Student: What surface does this nanobody cover on its target, a nuclear transport factor 2 family protein from Bacillaceae?

The target sequence is: MIKESFHTVLIKHLDLMQNKDIIPFLQTISEQEDISVIMPNGRLISGYKDVAEFNKDWFADIDWSLSYQIIKEECTDEMGYAVVEIEYKDVDQNGNPYNKIYYLTLIFKKNNEKWLLVHDQNTFT

The starting nanobody is: QLQLVESGGGLVQAGGSMRLSCAASRNSNSNVYGWHRQAPGKQRELVAKISSTVTDYADSVKGRFTISRDNTKNTVYLQMNSLKVEDTAVYYCAALDPLSGDEYWGQGTQVTVSS

Structure prediction before any mutation:
Amino acid sequence: MIKESFHTVLIKHLDLMQNKDIIPFLQTISEQEDISVIMPNGRLISGYKDVAEFNKDWFADIDWSLSYQIIKEECTDEMGYAVVEIEYKDVDQNGNPYNKIYYLTLIFKKNNEKWLLVHDQNTFT
Amino acid sequence: QLQLVESGGGLVQAGGSMRLSCAASRNSNSNVYGWHRQAPGKQRELVAKISSTVTDYADSVKGRFTISRDNTKNTVYLQMNSLKVEDTAVYYCAALDPLSGDEYWGQGTQVTVSS
Repeated sequence: MIKESFHTVLIKHLDLMQNKDIIPFLQTISEQEDISVIMPNGRLISGYKDVAEFNKDWFADIDWSLSYQIIKEECTDEMGYAVVEIEYKDVDQNGNPYNKIYYLTLIFKKNNEKWLLVHDQNTFT
Repeated sequence: QLQLVESGGGLVQAGGSMRLSCAASRNSNSNVYGWHRQAPGKQRELVAKISSTVTDYADSVKGRFTISRDNTKNTVYLQMNSLKVEDTAVYYCAALDPLSGDEYWGQGTQVTVSS
């Protein structure tokens, strides 16, 4: 069994989001009820089912794209976190491009030798 | 600010059909649109939702209701066939911006199915 480092799983998670590859993306998320996502407006999404449905809907939209830059990351043997800068790009109803920069805080926990996302927090600049 | 306005409700006999419309003042392909309903004395429930091209339905309406969207008109539709008395409710259009988490709701339109 190959044990992936925190950094490797962090990059995998972000690349899968960028590529909108939903099935392997969901494999990087904790399936226990301890996963949470906080949206920029303060809305809390809690539990694997609701988080998975939210991301399935989001990834189905082909018009947006994003790029990321990891600002900082730290981990211990059992937990890790990252602060990531996201540049999100989309088009409005007139086809005009727009972008938004925001920060993503990701917290991973190692369960049974596997790094899984347990918290995702989004902050608009 | 996104505004949603429902239309198309009214009175219909059981077994009949009706189409609801939801006009959005702005449209984003990223928004998830949905129809919810609230019957008297009941909690509001999701009936159907549509993201870009993916649709999902409550079990109680599968095969009878169809959600669709026309991005050129900024409009979401709910086609309701084989209506039953238990479909009687106020129907609300809703939108979720998946990036911000913001939710938007229309004022609702009454659908009454008579036997």

Tutor: It covers a helix bearing acidic and aromatic side chains, neighbouring strands and several polar loops. All structures and binding outcomes here are computed predictions, with nothing measured in an assay. Numbering runs sequentially along each chain rather than following an antibody scheme.

Student: In the binder's CDR3, Asp102 hydrogen-bonds to the target's Asn41. Which binds more strongly, D102L or the starting design?

Tutor: The starting design is predicted to bind more strongly. The variant has no reliable pose, but leucine's side chain cannot form that hydrogen bond, which may explain the loss.

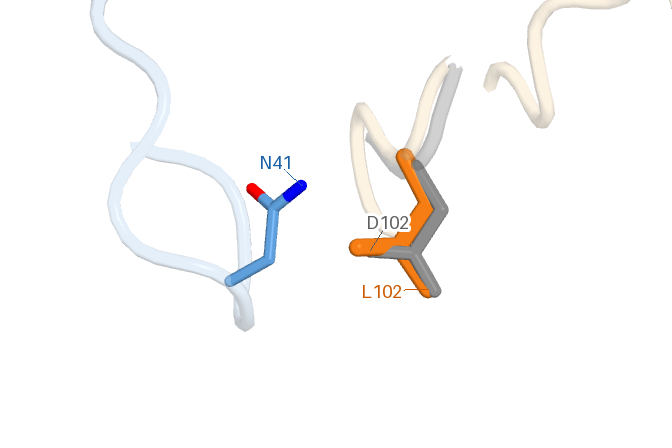
D102L laid onto the earlier design's pose near target Asn41, with the old side chain gray, the new one orange and the target blue. Dashes in these pictures mark polar contacts in a single prediction; the text follows the consensus of the predictions, so the two can differ.

Student: Ser30 in CDR1 hydrogen-bonds to the target's Asp61 and Asp90. Would S30D mature affinity?

Tutor: No, predicted affinity stays flat. The aspartate hydrogen-bonds to target Tyr98 but sits near the like charges of Asp61, Asp63 and Asp90, so gain and cost may cancel.

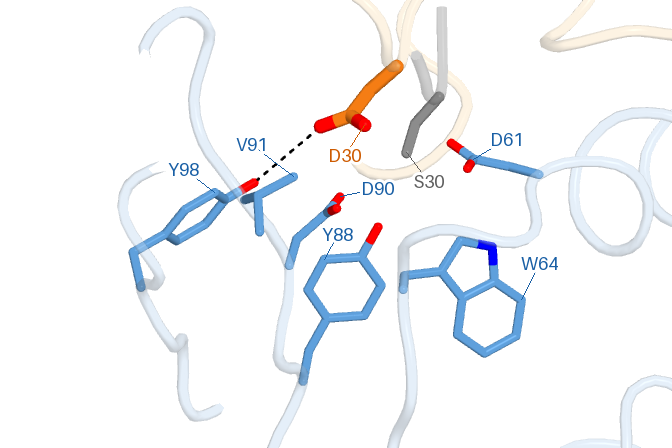
S30D with target residues including Asp61, Asp90 and Tyr98.

Student: Ser100 in CDR3 makes a backbone-to-backbone hydrogen bond with target Asn41 and rests against Phe124. Is S100L an improvement?

Tutor: No, it is a predicted step backward. Its placement is uncertain, so crowding by the larger leucine is only a guess.

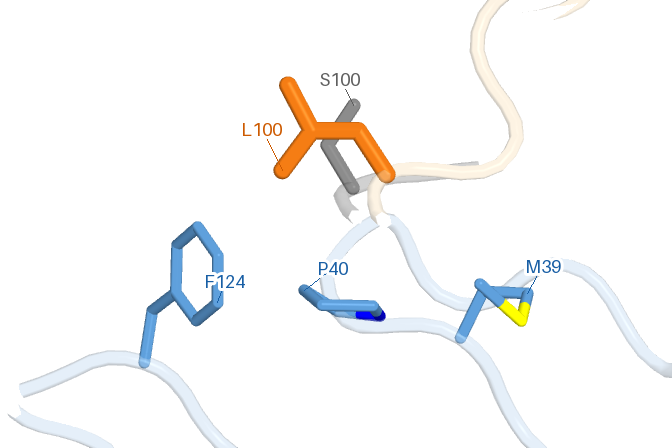
S100L with target Met39, Pro40 and Phe124.

Student: Ser51 in CDR2 lies against Asp57 on the target's helix. How does S51T rank against the best design so far?

Tutor: They look equivalent in the predictions. Threonine keeps both the hydroxyl and the contact with Asp57, and its extra methyl seems to add little.

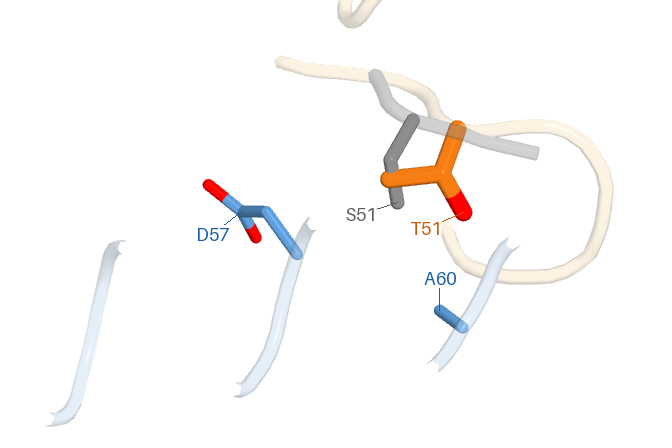
S51T with target Asp57 and Ala60.

Student: Back at the binder's Ser100, beside target Asn41 and Phe124, would S100T count as affinity-maturing?

Tutor: No, modelled affinity is about the same. Both contacts persist, and the binder's Ser52 gains a hydrogen bond to the backbone of target Ala60. Threonine is probably small enough to stand in for serine.

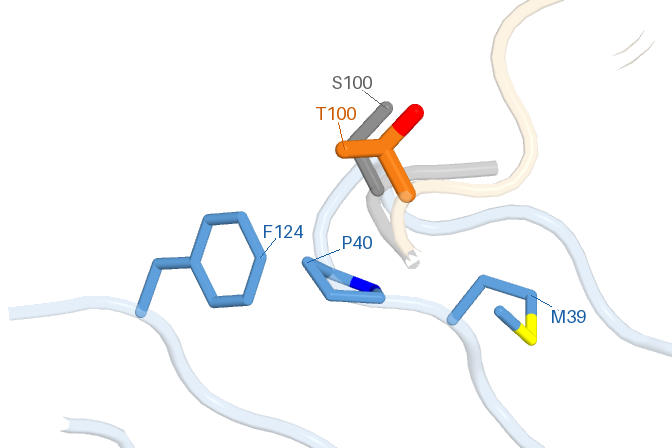
S100T with target Met39, Pro40 and Phe124.

Student: Asn27 in CDR1 hydrogen-bonds through its backbone to target Gln93. Does N27Y improve on the best design so far?

Tutor: No, they are predicted to be roughly equal. Tyrosine only grazes Gln93, which suggests the original bond contributes little.

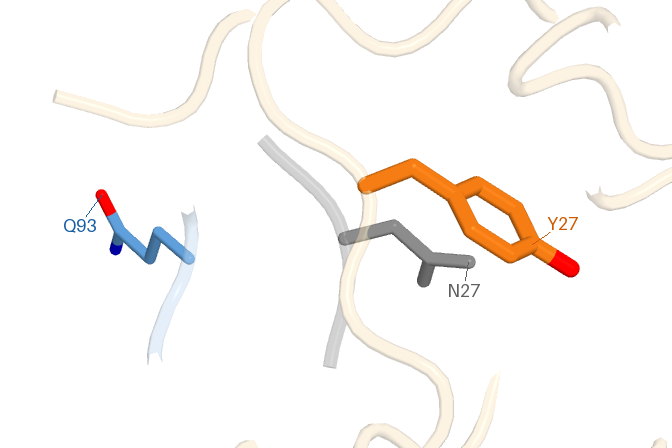
N27Y with target Gln93.

Student: Leu99 in CDR3 nestles against the target's Tyr88, Tyr102 and Phe124. Which binds more strongly, L99E or the best design so far?

Tutor: The design with leucine has the stronger predicted binding. No dependable pose emerges for the variant, but placing a charge among those aromatic rings would probably be costly.

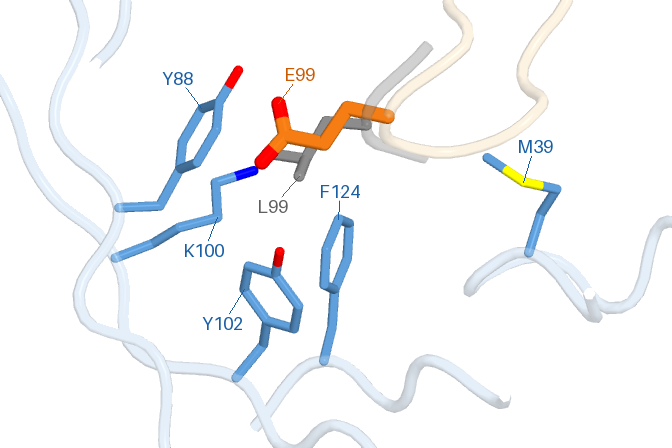
L99E with target residues including Tyr88, Tyr102 and Phe124.

Student: Would L99V, facing the same aromatic cluster, mature affinity?

Tutor: No, computed affinity holds level. The variant's contacts are uncertain, but alongside glutamate it suggests that being nonpolar matters more here than exact size.

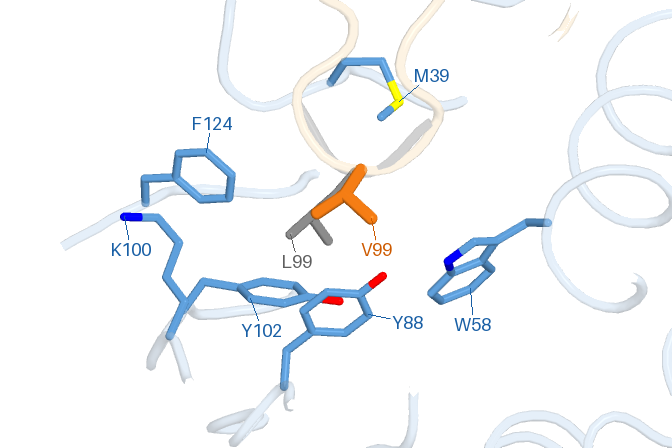
L99V with target residues including Trp58, Tyr88, Tyr102 and Phe124.

Student: Is D102A an improvement, at the binder aspartate that hydrogen-bonds to target Asn41?

Tutor: No, it is predicted to be a setback, and it lacks a trustworthy pose. Since both alanine and leucine lose ground, the missing carboxylate is a likelier cause than size.

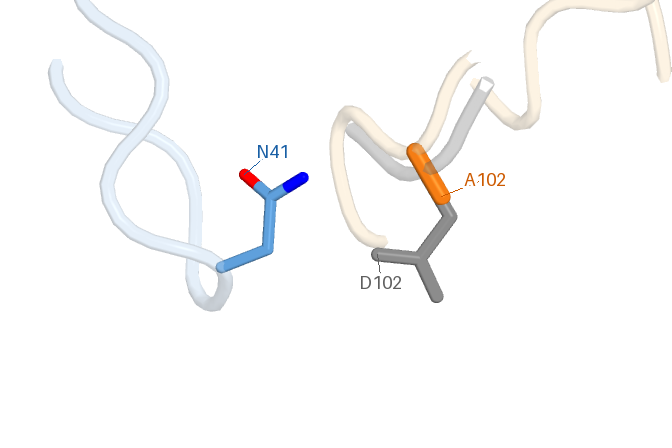
D102A with target Asn41.

Student: Ser52 in CDR2 only brushes the target's Ala60 and Asp61. Which is stronger, S52A or the best design so far?

Tutor: Neither, by prediction. The variant cannot be placed with confidence, though a marginal contact plausibly leaves little to lose. The starting design remains the best so far.

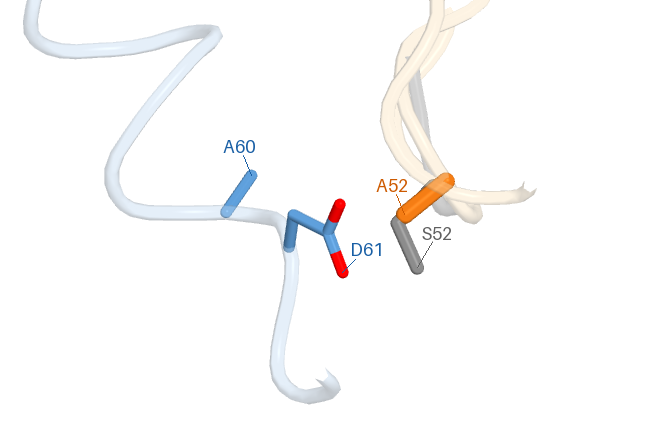
S52A with target Ala60 and Asp61.

Student: Would S51V mature affinity, replacing the CDR2 serine that lies against target Asp57?

Tutor: Yes, predicted affinity rises sharply, and the swap is carried forward. Valine still rests on Asp57, so the contacts alone don't explain the gain. Threonine has nearly the same shape and makes no difference, which suggests that this spot prefers a fully nonpolar side chain, perhaps because covering a hydroxyl costs it bonds to water.

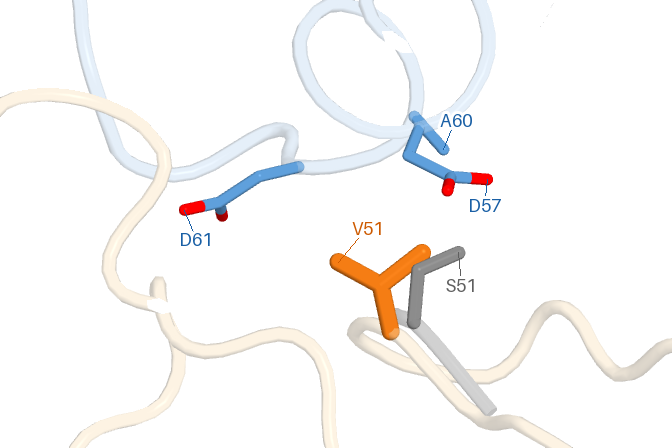
S51V with target Asp57, Ala60 and Asp61.

Student: With Val51 in place, the binder's Ser100 still meets target Asn41 and Phe124. Is S100M an improvement?

Tutor: No, the prediction is a step backward. Methionine keeps both contacts and reaches target Pro40, but the binder's Pro98 comes away from target Phe54. The longer side chain may shift the loop.

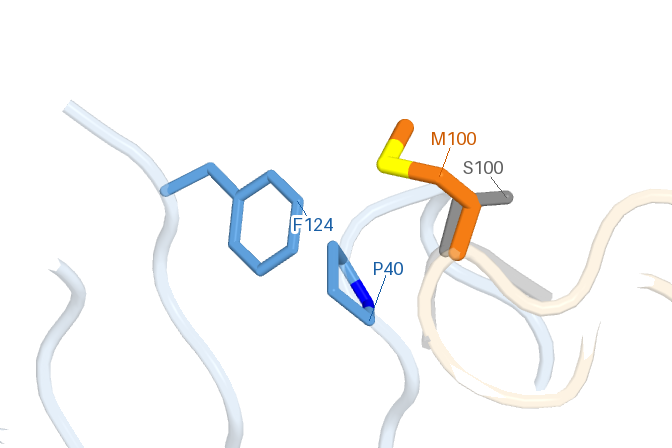
S100M with target Pro40 and Phe124.

Student: How does S100E, at that same serine, rank against the best design so far?

Tutor: It is predicted to bind far more weakly. The Asn41 and Phe124 contacts survive, but Pro98 again loses target Phe54. Leucine, methionine and glutamate all fare worse while threonine is tolerated, so space is probably limited. A charge beside Phe124 may add a further penalty.

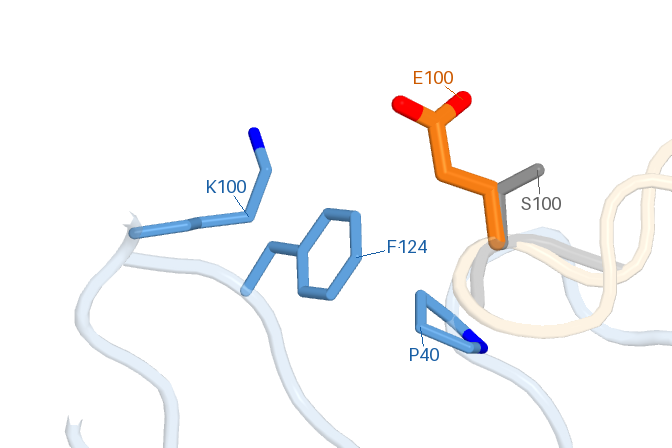
S100E with target Pro40, Lys100 and Phe124.

Student: Asn31 in CDR1 has no lasting contact with the target. Would N31K be affinity-maturing?

Tutor: Yes, the predicted gain is large, and the swap joins S51V. Lysine lies along target Asp61 and forms salt bridges with it and Asp90. Its length and positive charge probably suit this acidic patch.

Contacts change elsewhere in CDR1 too. The binder's Asn29 loses its hydrogen bond to target Asp63, and Ser30 loses those to Asp61 and Asp90. Meanwhile target Gln93 gains packing from the binder's Asn27 and hydrogen bonds from Tyr33 and the Ser28 backbone.

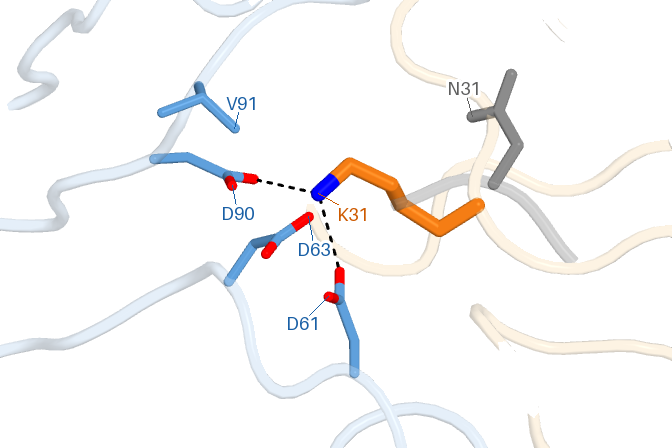
N31K with target Asp61, Asp63, Asp90 and Val91.

Student: The binder's Ser30 now only skims target Gln93. Is S30A an improvement on the best design so far?

Tutor: Yes, it is a predicted improvement, and it is kept. The alanine's backbone hydrogen-bonds to Gln93, and the binder's Arg26 bonds to that glutamine's backbone, while Asn27 loses its packing there. With Lys31 serving the aspartates, the hydroxyl seems dispensable, and removing it may let the loop settle against Gln93.

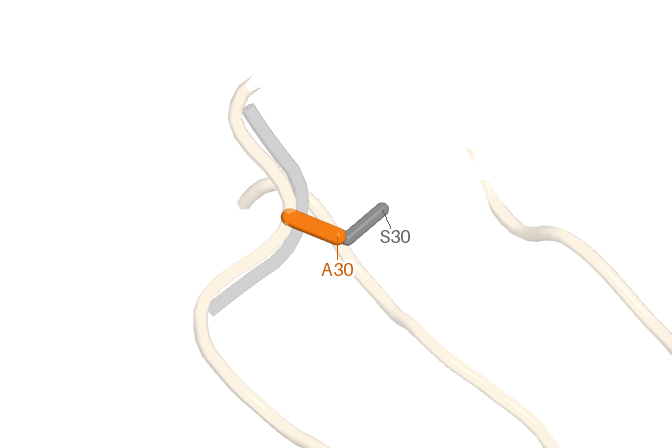
S30A, with no target residue close enough to be drawn.

Student: Val54 in CDR2 sits against target Ala60. Which binds more strongly, V54R or the best design so far?

Tutor: Neither, as their modelled binding looks equivalent, so valine stays. Arginine keeps the Ala60 contact and hydrogen-bonds to the backbone of target Lys56. However, the binder's Asp56 now lies near target Asp57, and repulsion may offset the new bond.

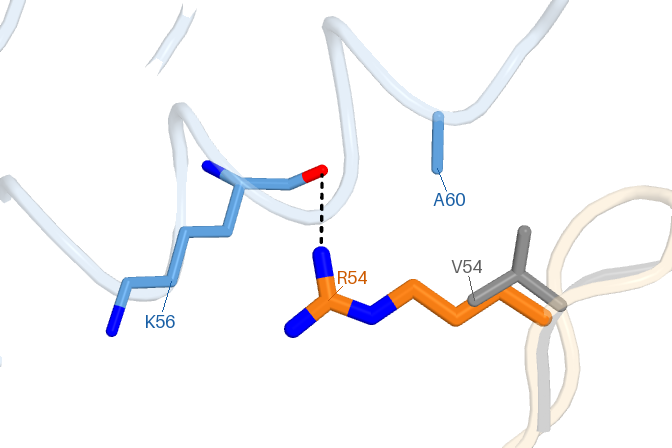
V54R with target Lys56 and Ala60.

Student: Which design is best overall?

Tutor: The one carrying S30A+N31K+S51V, which is predicted to bind far better than the start and has a confidently modelled interface.

Its sequence is: QLQLVESGGGLVQAGGSMRLSCAASRNSNAKVYGWHRQAPGKQRELVAKIVSTVTDYADSVKGRFTISRDNTKNTVYLQMNSLKVEDTAVYYCAALDPLSGDEYWGQGTQVTVSS

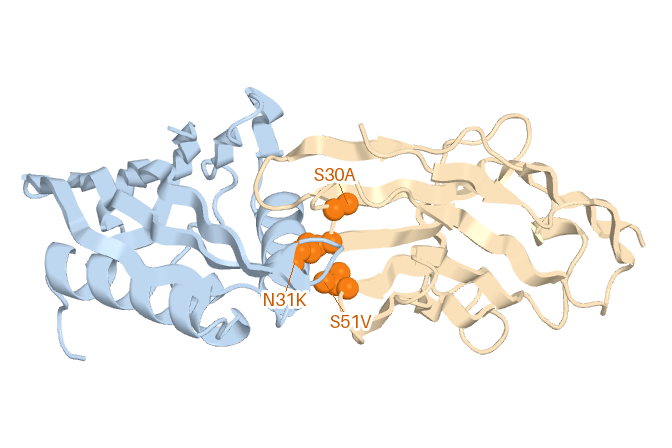
The whole final complex, with the target pale blue, the binder pale orange and the side chains changed by S30A+N31K+S51V as orange spheres.

Student: What does this target want from a binder?

Tutor: The predictions favor positive charge facing its acidic loop and strand, with the binder's Lys31 bridging to target Asp61 and Asp90. Once that lysine is present, they favor alanine at binder position 30, as CDR1 gathers around target Gln93. Against the helix they prefer nonpolar valine at position 51 to serine or threonine, and in the final design it touches target Asp57, Ala60 and Asp61.

In CDR3 they favor a nonpolar residue at 99 for the target's aromatic cluster, a small serine or threonine at 100, and aspartate at 102 for target Asn41. The binder's Pro98 also rests on target Phe54 and Trp58, its Lys49 pairs with target Glu53 and Asp57, and its Glu103 with target Arg43, though no variant tests those three.

The swaps at binder positions 27, 52 and 54 make little predicted difference. What the predictions disfavor is glutamate at 99, longer side chains at 100, especially an acidic one, and nonpolar replacements for Asp102.